The difficulty of this site was its mixture of charges. The target was a C_GCAxxG_C_C family protein from a Clostridiales bacterium, and the sequence used may be only one domain of it. Its helices presented acids (Glu88, Glu134, Glu141, Glu142) close to bases (Arg7, Arg85, Arg92, Arg138), so a charged side chain on the binder could find a partner or a like charge within a short distance. A small oily patch, Ile10, Leu25 and Phe26, lay nearby, and the tail from Gly144 to Glu147 offered exposed backbone.

Target sequence: MNQQKNRVYILESDALNCAQKVVSLFCEQCGIPQETALRIAHPFGGGLRAGEACGALAGALMIVGLTHGNPDPRTPEDRAACDVRAAEFSRRFKELNGHITCRDLLGIDTSVGENRALANAQGVFHSVCPSVIENTVRLLEELGYGE

The binder was an antibody Fv, a VH paired with a VL. Residues are numbered sequentially along each chain, not by an antibody scheme.

Starting VH and VL: VH: EVKLHQSGAELVNPGASVKISCKAPGYSYTGRWIEWVKQRPGHGLEWIGEISLDSGRTNYNEKFKDKATFTADTSSNTAYMQLSSLTSDDSAVYYCAKTAARYWGQGTTVTVSS VL: DIELTQSPSSMYASLGERVTITCKASQDIFGTINWFQQKPGKSPKTLIYHASKLKDGVPSRFSGSGSGQDYSLIISSLEFEDMGIYYCLQLYSRPRTFGGGTKLELK

Predicted structure:
Amino acid sequence: MNQQKNRVYILESDALNCAQKVVSLFCEQCGIPQETALRIAHPFGGGLRAGEACGALAGALMIVGLTHGNPDPRTPEDRAACDVRAAEFSRRFKELNGHITCRDLLGIDTSVGENRALANAQGVFHSVCPSVIENTVRLLEELGYGE
Amino acid sequence: EVKLHQSGAELVNPGASVKISCKAPGYSYTGRWIEWVKQRPGHGLEWIGEISLDSGRTNYNEKFKDKATFTADTSSNTAYMQLSSLTSDDSAVYYCAKTAARYWGQGTTVTVSS
Amino acid sequence: DIELTQSPSSMYASLGERVTITCKASQDIFGTINWFQQKPGKSPKTLIYHASKLKDGVPSRFSGSGSGQDYSLIISSLEFEDMGIYYCLQLYSRPRTFGGGTKLELK
């Protein structure tokens, strides 16, 4: 226990963003070192740094891509396994959380002006993001990702 | 090699309760849900529900919510299923599984005597 | 609940024969299906997950295919140790549901 990071340690981190939290839970099962996954996921926080797609959703779609993505597609069919699953995941995510964008989930666009400081002062990241991340991780596990 | 180890066979009287254990190996970040499955001849396989080894949260198949109760001991990485008010219909082999049923326990046979 | 209709319920096949077992879902399950084998008196052993991914340690003669509602398990060249009962299992939604099984026997 004390010599290994655990799920609670990752999910409760004040330093990791939503994309980093999701991808770091699943990345080693996909053959990607945790450091690499954290570096790739970093810019996807804050809705692509623009209040757009939720970082938790982005992190999950990275896992879908690592599992089903085709690195050398030659025909449209070669993309289908990943594309169909990614679209359905996004639809289920929206169903569970109400929105797919960071600004809509938080009720504030943290990429504009001083809104990030306001969001921090209001505790929005602590009141909204944990449940969105939990829903995202549970959905990945329900659909058979992990281990 | 992921191995789930279940408690041994049970012979029990009608109306009694039984508690089955399922011990998961080591720690992992994912696959923290233990699922339970019932198998009877002529009735196929039925998903009973699941429990999180982290939070203790449960999801029950509605068919079994008045029959089965799940608990977990996070420190020992062990899930439990209690079956109550046993009848002959509860005689079955019960499996635990993890990681969306990619890994299965060895099964626990429950026999309800008449 | 999502219903899985598995076919055939039983079959006889010869060593070296190509075997195909099918599973039809009552709705789109988006490739969220496992296949597992169970021998008499033994626990289930998962062969295929996410419709087409071979679990580590499973022989390459096993494969899975399909999309939408229609899925197949294929054994390219039957071996003696492949006798047993095969099941599909959907993991798209709760409750998780199983096919009725296919008993595979040597001809």

Every structure and binding effect described here was computed, not measured, and any of them could be wrong. Each variant was built on the parent sequence, meaning the best design up to that point.

## VL Arg96Asp

Relative to the parent sequence, VL Arg96Asp was predicted to make the interaction with the target weaker, so the parent was kept. Arg96, in CDR-L3, had used its side chain to hydrogen-bond to the backbone of target Glu142. The model gave no reliable placement for Asp96. The likely problem was charge: the change put an acid beside an acidic stretch of the target.

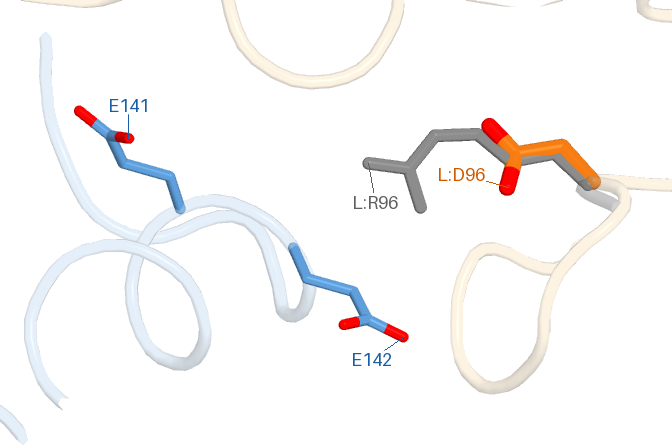
Close-up of VL Arg96Asp laid onto the parent's pose, with the old side chain gray, the new one orange and target residues Glu141 and Glu142 blue. Here and below, any dashes link polar atoms that lie close in one sampled model; the description keeps to bonds found in a majority of the models.

## VH Tyr27Gly/Tyr29Leu/Arg102Phe

Our calculations indicated that VH Tyr27Gly/Tyr29Leu/Arg102Phe disfavored complex formation with the target, and the parent sequence stayed in place. In CDR-H1, the Tyr27 side chain had hydrogen-bonded to the backbone of target Arg7, while Tyr29 had packed against Asn6, Arg7, Ile10 and Leu25. In CDR-H3, the Arg102 side chain had reached the backbone of Gly144 and Gly146. None of the three new residues was placed with confidence. All three changes removed polar side-chain groups, which may have mattered, but their separate effects could not be told apart.

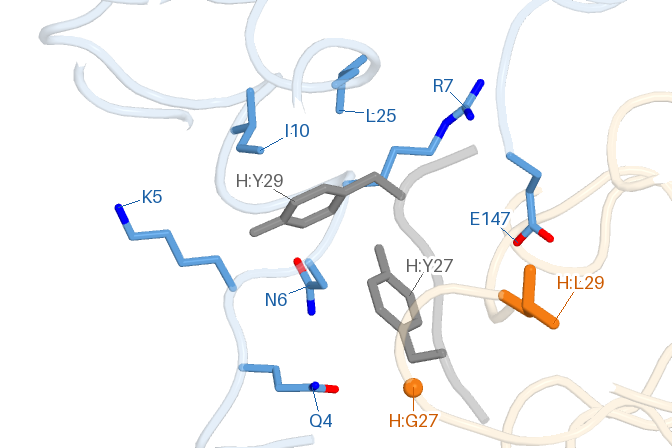
Close-up of VH Tyr29Leu and Tyr27Gly laid onto the parent's pose, with target residues Gln4, Lys5, Asn6, Arg7, Ile10, Leu25 and Glu147.

## VH Tyr27Phe/Arg102Leu

Consider VH Tyr27Phe/Arg102Leu, which was predicted to worsen binding and was not carried forward. Phe27 kept the aromatic ring of Tyr27 but lost the hydroxyl, and with it the means to hydrogen-bond to the backbone of target Arg7. Leu102 likewise could not replace the side-chain hydrogen bonds from Arg102 to Gly144 and Gly146. Neither new side chain had a dependable modelled position. Lost hydrogen bonding was a plausible cause, though the variant did not show which position mattered more.

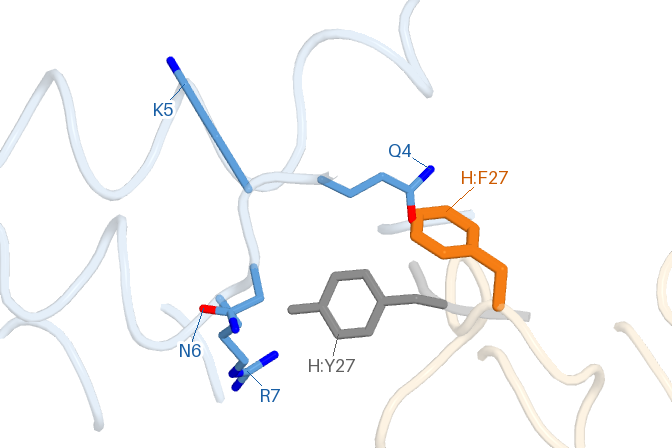
Close-up of VH Tyr27Phe laid onto the parent's pose, with target residues Gln4, Lys5, Asn6 and Arg7.

## VL Arg94Leu

VL Arg94Leu was likely a setback, according to the predictions, and the parent sequence was retained. Arg94, in CDR-L3, had formed a salt bridge with target Glu142 and packed against it, while sitting near the like charge of Arg138. Leu94 could not be positioned reliably. Leucine carries no charge, so losing the pairing with Glu142 probably outweighed any relief from Arg138.

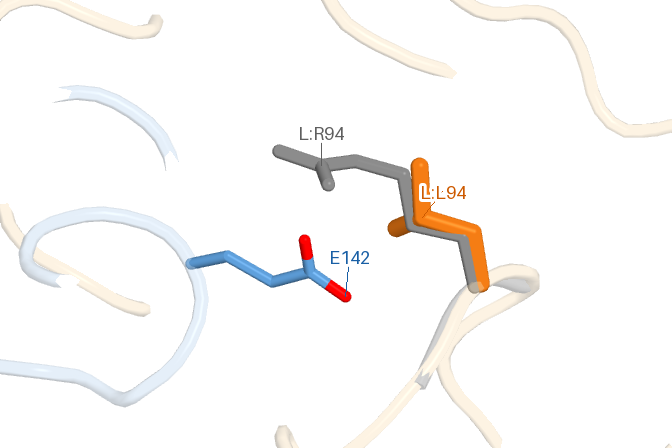
Close-up of VL Arg94Leu laid onto the parent's pose, with target residue Glu142.

## VH Tyr29Asp/Arg32Asp

VH Tyr29Asp/Arg32Asp was worth a look because it was predicted to impair binding to the target; the parent sequence remained unchanged. Tyr29 had covered Asn6, Arg7, Ile10 and Leu25, and its backbone had hydrogen-bonded to Arg7. Arg32, also in CDR-H1, had packed against Arg7. The model settled on no clear position for either aspartate. A small, charged residue was probably a poor substitute for tyrosine beside Ile10 and Leu25, but the contribution of Arg32Asp remained unknown.

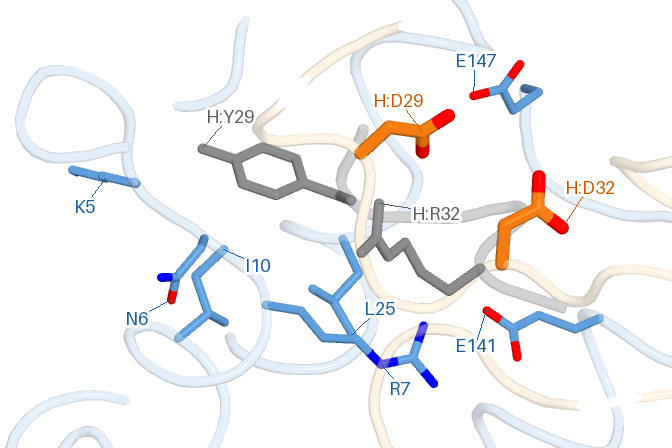
Close-up of VH Tyr29Asp and Arg32Asp laid onto the parent's pose, with target residues Lys5, Asn6, Arg7, Ile10, Leu25, Glu141 and Glu147.

## VH Gly31Asp/Trp33Asn

Relative to the parent sequence, VH Gly31Asp/Trp33Asn gave a weaker predicted interaction with the target and was dropped. Gly31 had made only slight contact with Glu141 and Glu147. Its CDR-H1 neighbor Trp33 had packed against Arg138 and Glu141 and hydrogen-bonded to Glu141. Both replacements lacked a trustworthy placement. Asp31 brought negative charge toward two glutamates, and Asn33 gave up a broad aromatic surface; either could have contributed.

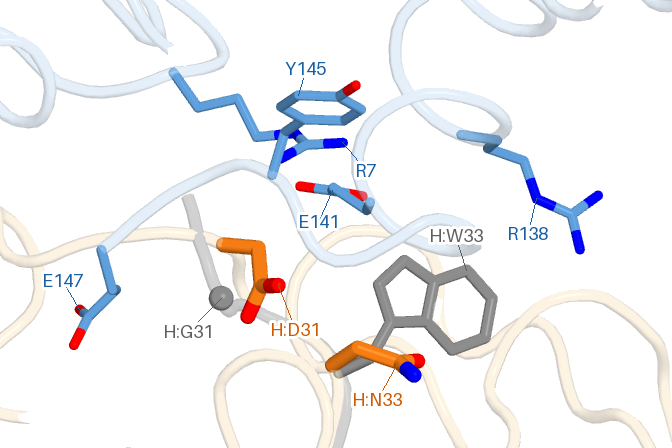
Close-up of VH Trp33Asn and Gly31Asp laid onto the parent's pose, with target residues Arg7, Arg138, Glu141, Tyr145 and Glu147.

## VH Arg102Pro

Our calculations indicated that VH Arg102Pro disfavored complex formation with the target, leaving the parent sequence as it was. This variant tested position 102 by itself. The arginine side chain had hydrogen-bonded to the backbone of Gly144 and Gly146, and Pro102 had no well-defined pose in its place. Proline's side chain is short and cannot hydrogen-bond, which probably left that part of the tail without a partner.

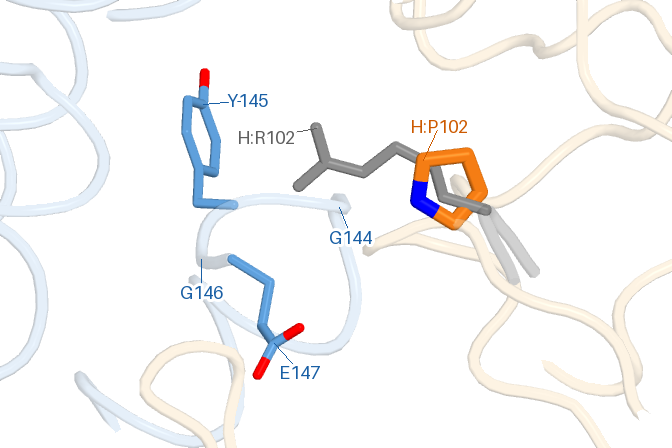
Close-up of VH Arg102Pro laid onto the parent's pose, with target residues Gly144, Tyr145, Gly146 and Glu147.

## VH Arg102Gln/VL His50Thr

Consider VH Arg102Gln/VL His50Thr, which was predicted to worsen binding, so neither change was kept. Gln102 was polar but shorter than arginine and uncharged. In CDR-L2, the His50 side chain had hydrogen-bonded to His68 and to the backbone of Leu143, and had packed against His68 and Tyr145; its own backbone had bonded to Arg85. The model was unsure of both new residues. Threonine's smaller side chain probably could not cover as much of this surface, but the two effects were not separated.

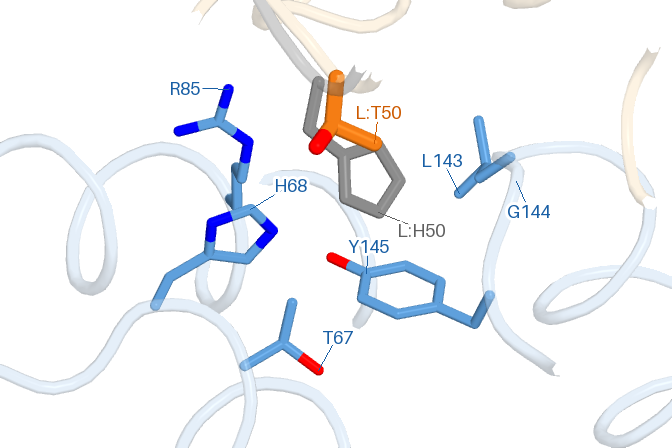
Close-up of VL His50Thr laid onto the parent's pose, with target residues Thr67, His68, Arg85, Leu143, Gly144 and Tyr145.

## VL Phe30Tyr/Tyr92Arg

VL Phe30Tyr/Tyr92Arg was likely a setback, again by prediction, and the parent sequence carried on. Phe30, in CDR-L1, had packed against Val84 and Glu88. Tyr92, in CDR-L3, had packed against Glu88, hydrogen-bonded to Glu88 and Arg91, and used its backbone to bond to Arg92. No firm position emerged for either replacement. Arg92 on the binder may have met repulsion from target Arg91 and Arg92, although Glu88 could have offset some of it. The pair left the effect of Phe30Tyr open.

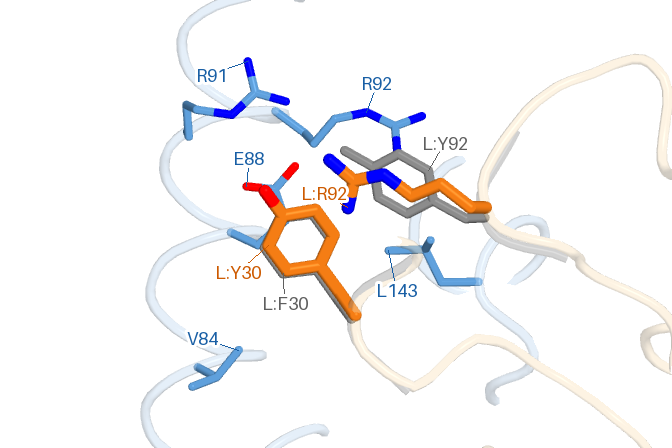
Close-up of VL Tyr92Arg and Phe30Tyr laid onto the parent's pose, with target residues Val84, Glu88, Arg91, Arg92 and Leu143.

## VH Arg57His/VL Arg94Asn

VH Arg57His/VL Arg94Asn merited attention because it was predicted to impair binding to the target, and the parent sequence was kept. Arg57, in CDR-H2, had formed a salt bridge with Glu134 and packed against Arg138, despite the like charge there. VL Arg94 had paired with Glu142. The poses of His57 and Asn94 were both uncertain. Histidine is often neutral and asparagine is uncharged, so weaker pairing with the target's acids was a reasonable explanation for the combined result.

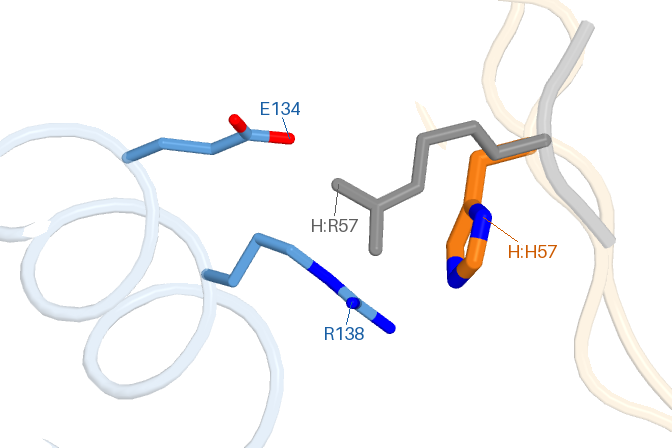
Close-up of VH Arg57His laid onto the parent's pose, with target residues Glu134 and Arg138.

## VH Ala100Asn/VL Thr32Leu

Relative to the parent sequence, VH Ala100Asn/VL Thr32Leu was expected to make the interaction with the target weaker, and it was set aside. Ala100, in CDR-H3, had packed against Gly144, and Thr32, in CDR-L1, against Leu143. Neither replacement was modelled confidently. Both new side chains were larger, so crowding was possible, but the old contacts did not settle the matter: leucine might have been expected to suit Leu143.

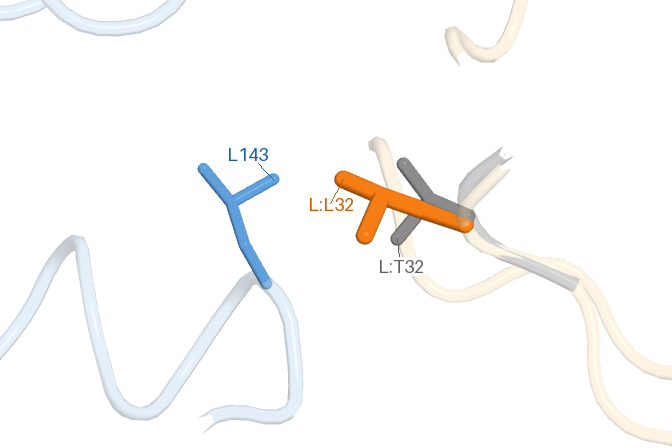
Close-up of VL Thr32Leu laid onto the parent's pose, with target residue Leu143.

## VH Thr30Ile

Our calculations indicated that VH Thr30Ile disfavored complex formation with the target, and the parent sequence was left alone. Thr30, in CDR-H1, had packed against Leu25, Phe26 and Gly146, while its side chain hydrogen-bonded to the backbone of Glu147. Ile30 had no reliably modelled pose. Isoleucine suits an oily patch but cannot hydrogen-bond through its side chain, and that loss probably counted for more.

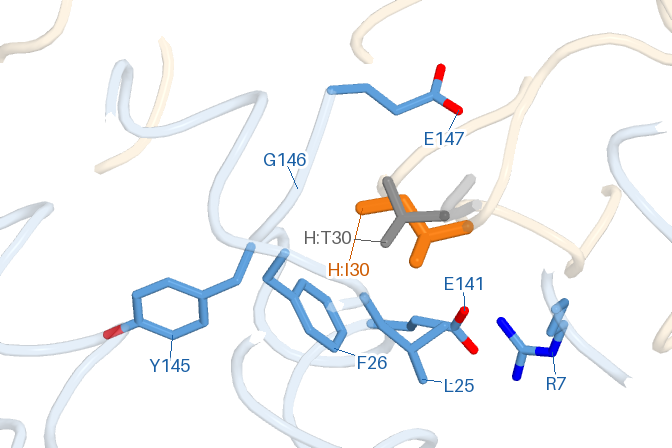
Close-up of VH Thr30Ile, with target residues Arg7, Leu25, Phe26, Glu141, Tyr145, Gly146 and Glu147.

## VL Tyr92Ser

Consider VL Tyr92Ser, which was predicted to improve binding and became the new parent sequence. Ser92 gave up the tyrosine's packing on Glu88 and its hydrogen bonds to Glu88 and Arg91, but kept the backbone hydrogen bond to target Arg92. Elsewhere, VL His50 gained packing against Gly144. The lost contacts alone would have suggested the opposite result. Perhaps the smaller side chain let the neighboring loops settle more closely.

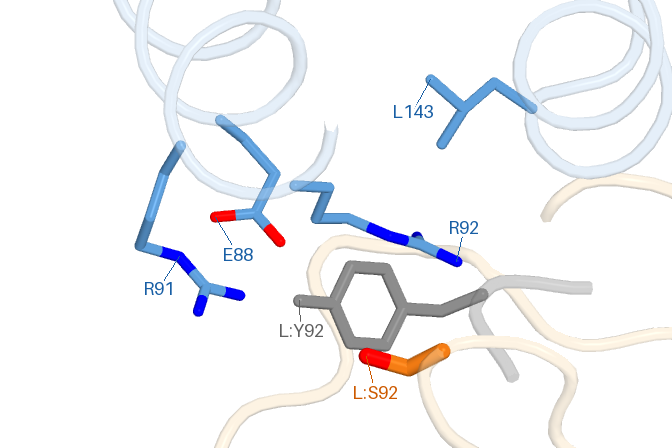
Close-up of VL Tyr92Ser, with target residues Glu88, Arg91, Arg92 and Leu143.

## VH Arg57Lys/VL Ser52Asp

VH Arg57Lys/VL Ser52Asp was likely an improvement, as predicted, and both changes were carried forward. In the parent sequence, Arg57 had formed a salt bridge with Glu134 and a hydrogen bond to Asn135. Lys57 kept the salt bridge but not the bond to Asn135. VL position 52, in CDR-L2, had no steady target contact before or after. VH Ser28 gained packing on Glu147, and Arg102 a side-chain hydrogen bond to the backbone of Gly144. Retained positive charge fitted the acidic partner, but the contacts did not explain the gain or divide it between the two changes.

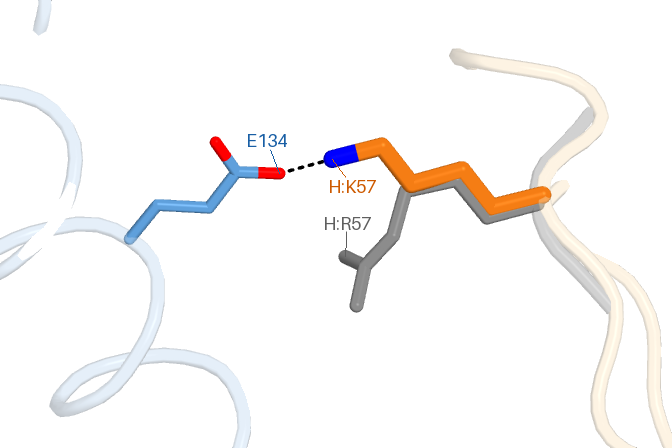
Close-up of VH Arg57Lys, with the old binder laid onto the new pose and target residue Glu134.

## VH Ser28Arg/Glu50Asp/VL Phe30Tyr

VH Ser28Arg/Glu50Asp/VL Phe30Tyr was worth a look because it was predicted to improve binding to the target, and it became the parent sequence. Several contacts were lost. Arg28 only grazed Glu147, where Ser28 had packed and hydrogen-bonded; Asp50, in CDR-H2, no longer held the salt bridge that Glu50 had made with Arg138. Tyr30 kept its packing on Glu88 and its backbone hydrogen bond to Arg85, but not the contact with Val84. In return, the VH Arg32 backbone bonded to Glu141, Trp33 gained packing on Glu141, and the Lys98 side chain bonded to the backbone of Glu147. These gains may have outweighed the losses, but no single change could be credited.

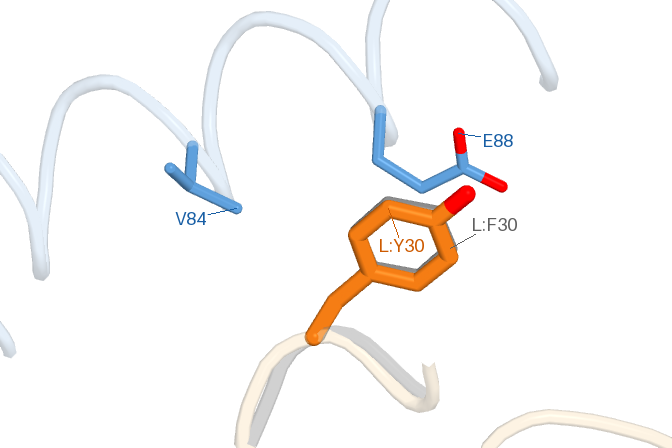
Close-up of VL Phe30Tyr, with target residues Val84 and Glu88.

## The final design

This last variant was the best overall, and it was predicted to bind far better than the starting design. It combined VH Ser28Arg, Glu50Asp and Arg57Lys with VL Phe30Tyr, Ser52Asp and Tyr92Ser.

Final VH and VL: VH: EVKLHQSGAELVNPGASVKISCKAPGYRYTGRWIEWVKQRPGHGLEWIGDISLDSGKTNYNEKFKDKATFTADTSSNTAYMQLSSLTSDDSAVYYCAKTAARYWGQGTTVTVSS VL: DIELTQSPSSMYASLGERVTITCKASQDIYGTINWFQQKPGKSPKTLIYHADKLKDGVPSRFSGSGSGQDYSLIISSLEFEDMGIYYCLQLSSRPRTFGGGTKLELK

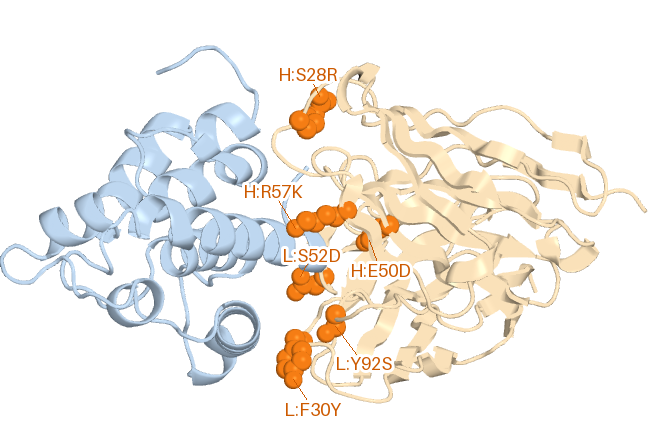
The whole final complex, with the target pale blue, the binder pale orange and the side chains that differ from the start shown as orange spheres.

## What this target wants from a binder

The predictions favored a CDR-H1 that combined aromatic surface with hydrogen bonding. Tyr27 and Tyr29 served the region around target Arg7, and Trp33 covered Arg138 and Glu141. Replacements there were always tested alongside other changes, so their individual costs are uncertain. Thr30 was tested alone, and the result favored a small side chain that could both pack and hydrogen-bond.

At the target's tail, the predictions favored a long, polar, positively charged side chain at VH 102. Phe, Leu, Pro and Gln all appeared in weaker variants, though only Pro was tested alone. On VL, arginine was favored at 94 and 96, near Glu142. Removing the charge at 94 or reversing it at 96 was unfavorable in single-change tests. VH 57 appeared to want a positive charge facing Glu134: Lys was accepted and His was not, each with another change present. His50 on VL looked useful for its several contacts, but its replacement was never isolated.

VL 92 favored a small serine over tyrosine, while arginine did poorly in a paired variant. Tyr at VL 30 appeared in both a weaker and a stronger variant, so its own effect is unresolved, as are those of VH Arg28, VH Asp50 and VL Asp52. The main things to avoid were added acids near Glu141, Glu142 and Glu147, and oily replacements where a side chain hydrogen-bonds to the target's backbone. Contact counting alone was also a poor guide, since the predicted improvements gave up some contacts.